Biochemist: The target is a nucleic acid-binding protein from the Terrabacteria group, possibly a single domain.

Target sequence: MRFALAQLRKLAMPYSFDESLDLSEELNGFEDIISSKPCEVHTVIKERGVDTYLCIFNIRIEVIMEDAVSLDEVPYTIETIAEEIFSTDDSIEDVFLIEGQTIDTKEAILTNILVNKPMSLTNEEYESDIEEEPEERKINPAFASLKDLL

Starting minibinder: SDEEQLRILELIYRKLYRMLRELEEEAEEGDGEEAEEIRREIRRLRAALHQIYRKIRRLLKKIEESQ

This is the structural model for those sequences.
Amino acid sequence: MRFALAQLRKLAMPYSFDESLDLSEELNGFEDIISSKPCEVHTVIKERGVDTYLCIFNIRIEVIMEDAVSLDEVPYTIETIAEEIFSTDDSIEDVFLIEGQTIDTKEAILTNILVNKPMSLTNEEYESDIEEEPEERKINPAFASLKDLL
Amino acid sequence: SDEEQLRILELIYRKLYRMLRELEEEAEEGDGEEAEEIRREIRRLRAALHQIYRKIRRLLKKIEESQ
Repeated sequence: MRFALAQLRKLAMPYSFDESLDLSEELNGFEDIISSKPCEVHTVIKERGVDTYLCIFNIRIEVIMEDAVSLDEVPYTIETIAEEIFSTDDSIEDVFLIEGQTIDTKEAILTNILVNKPMSLTNEEYESDIEEEPEERKINPAFASLKDLL
Repeated sequence: SDEEQLRILELIYRKLYRMLRELEEEAEEGDGEEAEEIRREIRRLRAALHQIYRKIRRLLKKIEESQ
């Protein structure tokens, strides 16, 4: 769902709504996801400051995933409740930064689906390049952008 | 697009890292079976972060090669 900041400033808070999202194009970028049904989301928006909003998402989606061993197609239901902050204030940690005049909740919803799916991990992935713990210093999200990870 | 996928991978990485920090704090306070289950989840998150980091690096190289 997209909201203009001008709309959000006029809404009576908390504001809640339901939506059904077709995320099939976005999810096709991930190899282990074969298909998905529409994503059902209940969203509650609360004001937390000047142009700063807390979004509470209740997410339900069914995906068809490929089992890495059998190659069978297996249905998997993802249900999660997630809280994300949207703000124009770039000094707030762990927010979805509002760089324009609009909020789009789709990225936050998609992110919270993908972190809650099974990852396709094998012993070969652990052994092929690095057999020790991940290099936490190189994987520190304290860096401002993905350029810092290179 | 590759840039859109890269943005989503970055968001996934940041979320997983936040989840890991929270579990590491819980593990310091816990004991017994509950703490052991938390430590297992920590290991899973660290492995997932490593996998996402490698995907991000591969995708960045792909984008650079296409320029």

How does the binder sit?

Structural biologist: Its first helix lays Ile8, Leu11 and Ile12 against a hydrophobic surface including target Phe30, Phe96, Leu110 and Val115. Its second runs along target Met119 and the acidic stretch beyond. Every structure and binding outcome here is computed, not measured.

Biochemist: Taking the starting design as the baseline, how would binding shift with p.Lys15Arg/p.Leu16Ala/p.Ala47Glu?

Structural biologist: It is predicted to weaken sharply. Arg15 keeps lysine's contacts, but Ala16 nearly loses target Val115, Glu47 leaves target Tyr126, and the binder shifts. Lost packing may matter, though no replacement is isolated.

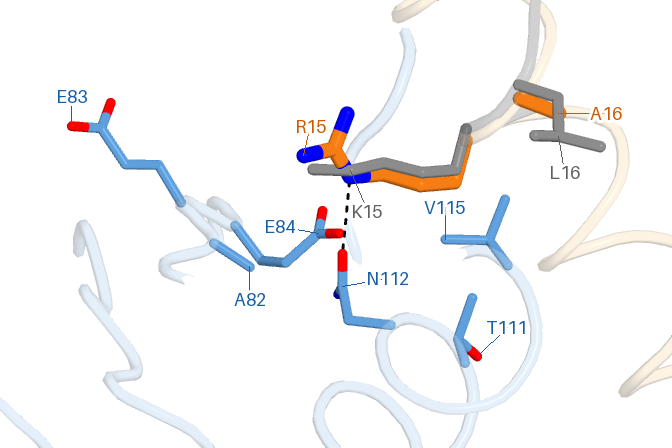
Replacements p.Lys15Arg/p.Leu16Ala near target Glu84, Asn112 and Val115, with old side chains gray, new ones orange and target residues blue. These views use one predicted model apiece and draw its polar contacts as dashes; a bond that most other predictions lack is treated as absent in the text.

Biochemist: Can you tell me how binding shifts, if at all, with p.Ala47Phe/p.Ala48Val/p.Leu49Trp?

Structural biologist: Downward, in the prediction. In the second helix, Phe47 trades target Tyr126 for Ile130, Trp49 trades target Ile139 for Pro134, and Val48 stays on target Met119. The added bulk finds different partners, apparently no better ones.

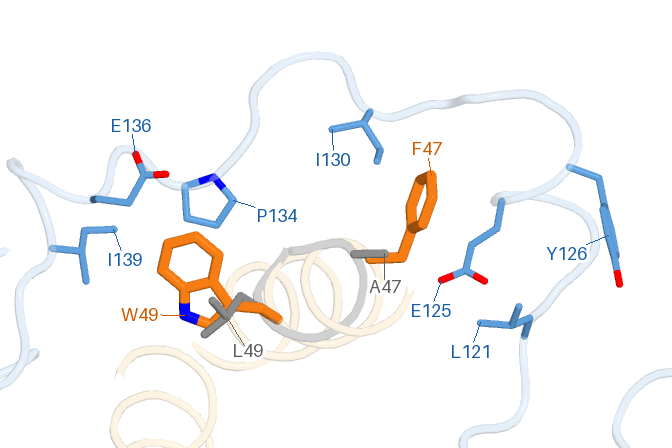
Replacements p.Ala47Phe/p.Leu49Trp near target Tyr126, Ile130, Pro134 and Ile139.

Biochemist: What does p.Arg14Tyr/p.Ala47Ser/p.Ile52Ala do to the strength of the complex?

Structural biologist: Modelled binding falls steeply, with no reliable placement of the binder. Arg14 normally hydrogen-bonds to target Val95's backbone, Ala47 meets target Tyr126, and Ile52 has no consistent partner. The cause remains unresolved.

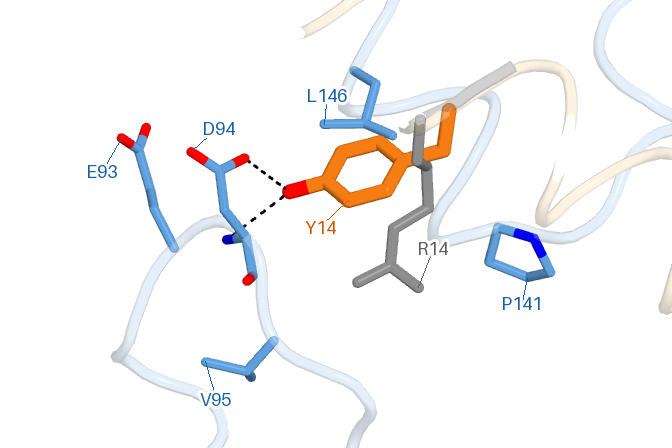
Replacement p.Arg14Tyr near target Asp94 and Val95.

Biochemist: Is it true that p.Tyr53Ala would leave binding unaffected?

Structural biologist: Yes, essentially, as predicted. Removing the ring loses its contact with target Leu149 and the binder shifts, suggesting that contact is dispensable. The baseline stays.

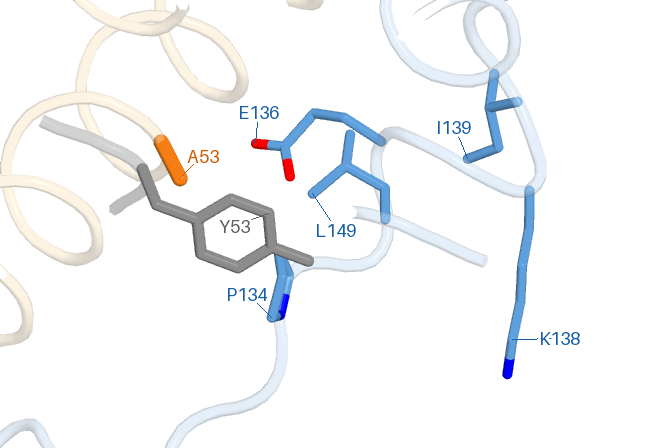
Replacement p.Tyr53Ala near target Ile139 and Leu149.

Biochemist: How would binding shift if the binder took on p.Gln51Val?

Structural biologist: We would expect it to weaken. Gln51 hydrogen-bonds to target Glu125 and the backbone of Ser120. Valine cannot, and in a shifted pose its packing against target Met119 and Leu121 seems insufficient compensation.

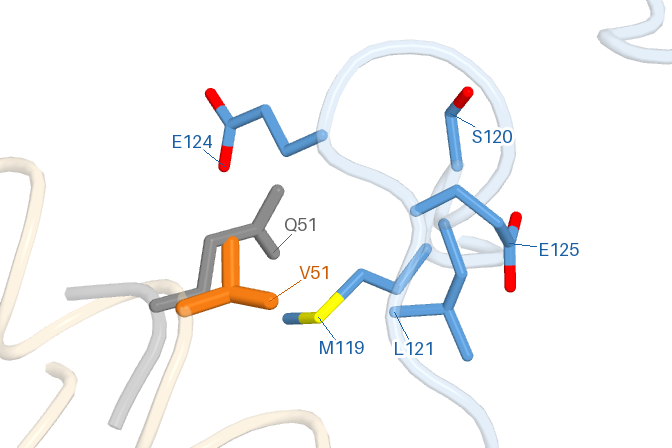
Replacement p.Gln51Val near target Met119, Ser120, Leu121 and Glu125.

Biochemist: And how does it shift, if at all, with p.Met19Val/p.Arg46Ser/p.Gln51Val?

Structural biologist: Far downward in the model, which cannot settle on an arrangement. Besides losing glutamine's hydrogen bonds, this candidate removes Arg46's salt bridge to target Glu136 and shortens Met19, which grazes target Val115. Those losses may add up.

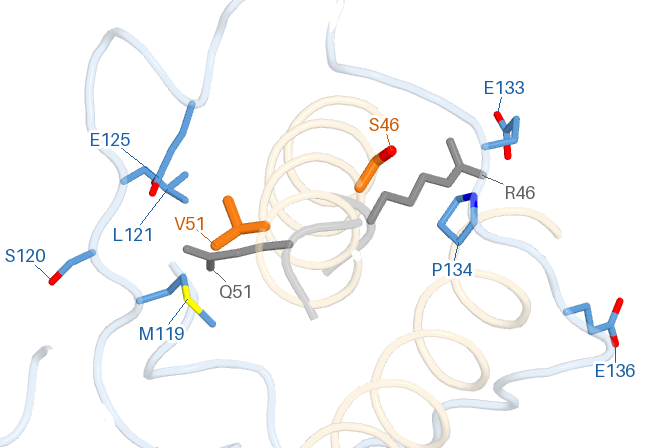
Replacements p.Arg46Ser/p.Gln51Val near target Ser120, Glu125 and Glu136.

Biochemist: What does p.Leu11Ala/p.Arg21Asn/p.Tyr53Glu do to the complex?

Structural biologist: It greatly weakens predicted binding. Leu11 nestles among target Phe96, Glu107 and Thr111, whereas alanine only skims Phe96. Asn21 loses arginine's salt bridges to target Glu93 and Asp94, and Glu53 meets target Phe143 as the binder moves. The first helix plausibly loses both packing and charge pairing.

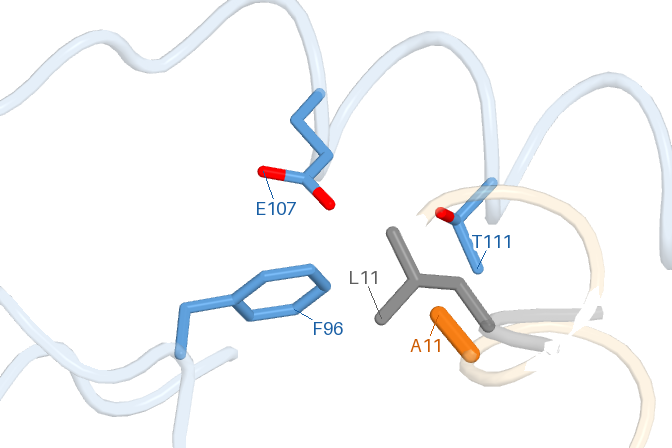
Replacement p.Leu11Ala near target Phe96, Glu107 and Thr111.

Biochemist: Would p.Lys15Tyr leave binding unaffected?

Structural biologist: No, computed binding drops drastically, leaving no dependable pose. Lys15 pairs with target Glu84, hydrogen-bonds to Asn112 and lies against Val115. A bulky, neutral ring probably cannot stand in for that flexible, positive side chain.

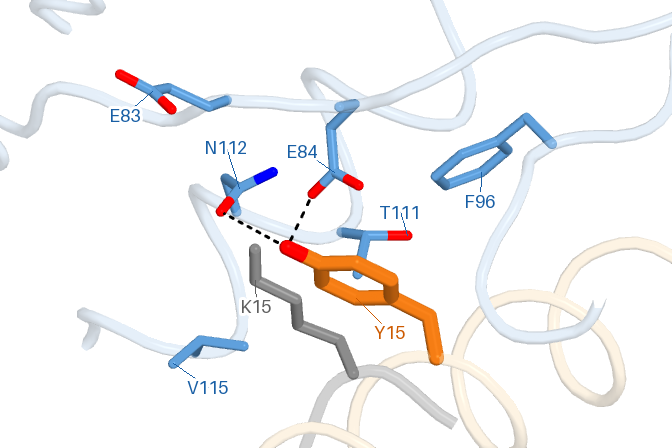
Replacement p.Lys15Tyr near target Glu84, Asn112 and Val115.

Biochemist: How would binding shift with p.Leu11Asp/p.Gln51Arg/p.Arg54His?

Structural biologist: It would likely weaken greatly, and the binder's position becomes uncertain. Asp11 would bring negative charge beside target Phe96 and Glu107. Gln51's hydrogen bonds and Arg54's salt bridge to target Asp129 are also at stake, so no single cause is established.

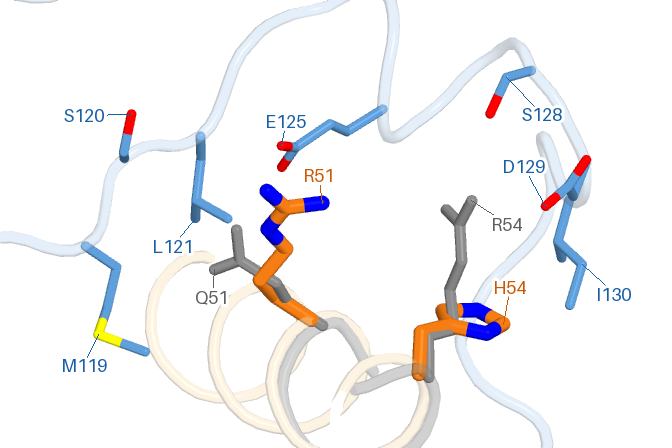
Replacements p.Gln51Arg/p.Arg54His, laid onto the baseline's pose, near target Ser120, Glu125 and Asp129.

Biochemist: Can you tell me how binding responds to p.Ile12Val?

Structural biologist: It shifts upward in the prediction. One carbon smaller, valine keeps target Leu114 and Val115 while trading Phe30 for Thr111, perhaps letting the first helix seat more comfortably. This becomes the baseline.

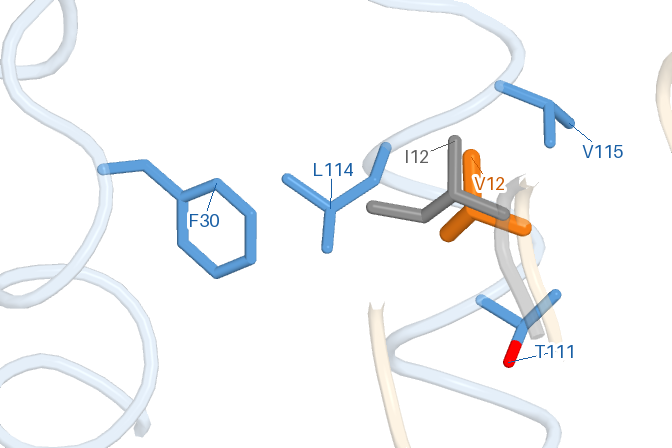
Replacement p.Ile12Val near target Phe30, Thr111, Leu114 and Val115.

Biochemist: What does p.Ala48Lys do to the complex?

Structural biologist: Nothing notable to its predicted strength. Lysine keeps target Met119 and adds hydrogen bonds to the backbone of Val115 and Lys117. But the binder shifts, breaking Arg14's bond to target Val95 and Arg18's bridge to target Glu84, possibly cancelling the gain. It is not kept.

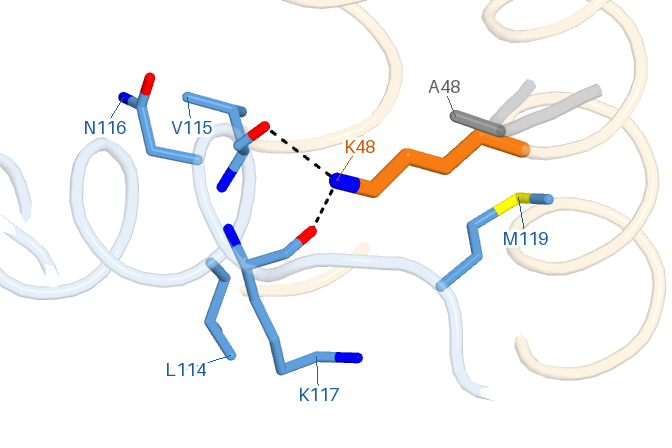
Replacement p.Ala48Lys near target Val115, Lys117 and Met119.

Biochemist: Is it true that p.Gln5Thr/p.Ile8Leu/p.Ala48Lys would leave binding unaffected?

Structural biologist: No, modelled binding rises, and all three enter the baseline. Thr5 gives up a hydrogen bond to target Gly29 but packs against it and Phe30. Ile8 now lies on target Glu107, whereas leucine reaches the hydrophobic Phe30, Leu110 and Leu114. Lys48 again bonds to target Val115's backbone. Since it is neutral alone, the first-helix pair probably contributes.

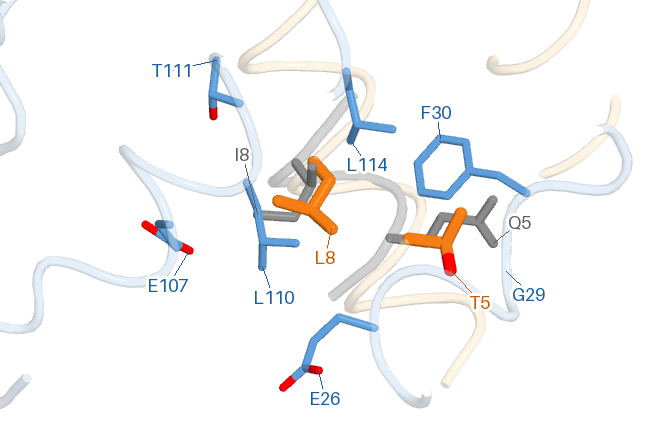
Replacements p.Gln5Thr/p.Ile8Leu near target Gly29, Phe30, Leu110 and Leu114.

Biochemist: How would binding shift if this baseline took on p.Leu8Val?

Structural biologist: It is expected to weaken. Valine retains target Leu110 but loses Phe30 and Leu114, and the binder moves. This position seems to need leucine's reach.

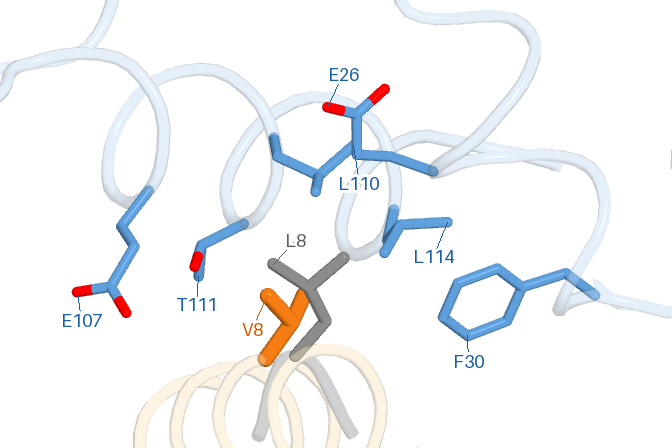
Replacement p.Leu8Val near target Phe30, Leu110 and Leu114.

Biochemist: How does binding shift, if at all, with p.Glu24Gln/p.Gln51Ile/p.Ile52Thr?

Structural biologist: Upward, by prediction, making this the baseline. Gln51 by now packs against target Met119 and Leu121 without its original hydrogen bonds, so isoleucine may sacrifice less than valine does earlier, and it adds Ser120. Thr52 brushes target Met119, Gln24 has no lasting contact, and binder Arg54 gains target Leu121 and Glu125. Credit cannot be divided.

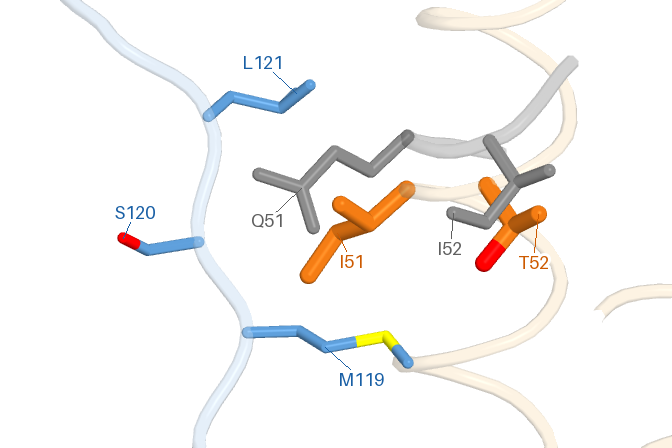
Replacements p.Gln51Ile/p.Ile52Thr near target Met119, Ser120 and Leu121.

Biochemist: What does p.Arg7Lys/p.Leu16Arg/p.Lys61Phe do to the complex?

Structural biologist: It severely weakens computed binding, and no convincing pose emerges. Arg7 pairs with target Glu107, Leu16 rests on target Val115, and Lys61 hardly reaches target Asp129. Putting charge against Val115 is a plausible, unisolated cause.

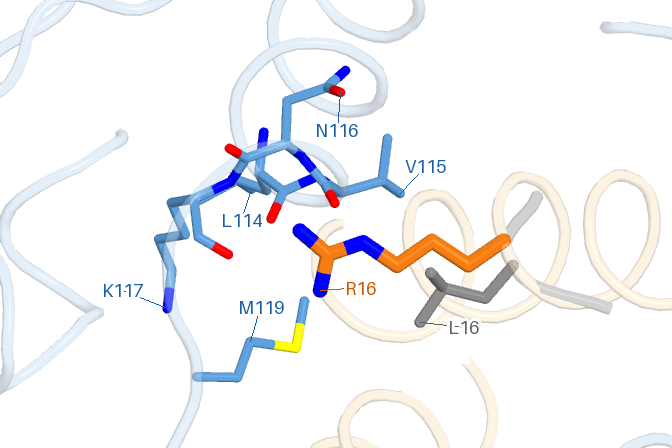
Replacement p.Leu16Arg, laid onto the baseline's pose, near target Leu114, Val115 and Met119.

Biochemist: Would p.Thr52Val leave binding unaffected?

Structural biologist: Yes, essentially, in the model. Swapping a hydroxyl for a methyl firms up contact with target Met119, without evident benefit. Threonine stays.

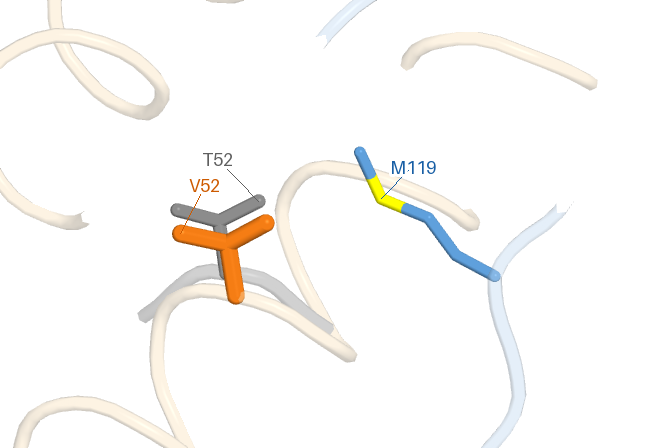
Replacement p.Thr52Val near target Met119.

Biochemist: How would binding shift with p.Arg14Lys/p.Arg46Lys/p.His50Asp?

Structural biologist: It is predicted to hold steady, though the pose moves. The original side chains now only graze target Val95, Ile139 and Glu132, respectively, so losing those contacts seems to cost little. The baseline stands.

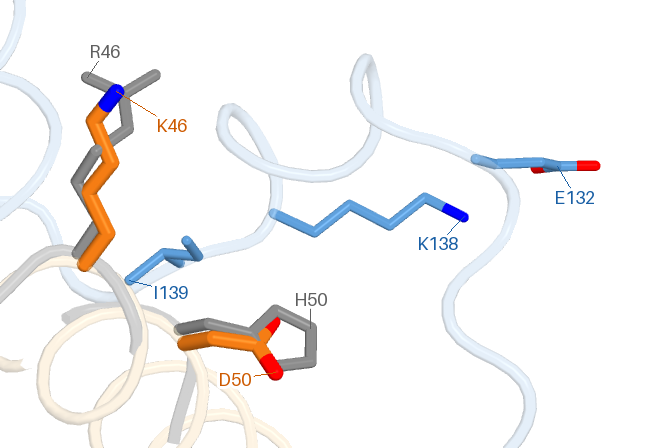
Replacements p.Arg46Lys/p.His50Asp near target Glu132 and Ile139.

Biochemist: Which design comes out best overall?

Structural biologist: The one carrying p.Gln5Thr/p.Ile8Leu/p.Ile12Val/p.Glu24Gln/p.Ala48Lys/p.Gln51Ile/p.Ile52Thr. Its interface is confidently modelled, and its predicted binding far exceeds the starting design's.

Final sequence: SDEETLRLLELVYRKLYRMLRELQEEAEEGDGEEAEEIRREIRRLRAKLHITYRKIRRLLKKIEESQ

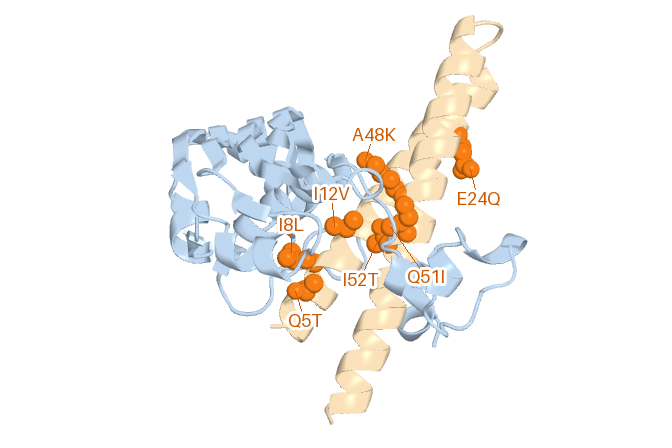
The final complex, with the target pale blue, the binder pale orange and side chains that differ from the start as orange spheres.

Biochemist: So what does this target want from a binder?

Structural biologist: The predictions favor a carefully sized hydrophobic face on the first helix: leucine at 8 reaching target Phe30, Leu110 and Leu114, and valine at 12 against target Thr111, Leu114 and Val115. They also support keeping Leu11 and Leu16, although those change only alongside other replacements. Positive side chains border this face, with Lys15 and Arg18 meeting target Glu84, and Arg7 meeting target Glu107.

On the second helix, the favored design sets Lys48 and Ile51 around target Met119, with Lys55 and Arg58 pairing with target Glu125. Positions 52 and 53 look tolerant, as do 14, 46 and 50 in the final setting.

The predictions argue against tyrosine at 15, shortening Leu8, and trading Gln51's hydrogen bonds for valine. More tentatively, they disfavor small or charged residues at 11 and 16, and large aromatic rings at 47 and 49.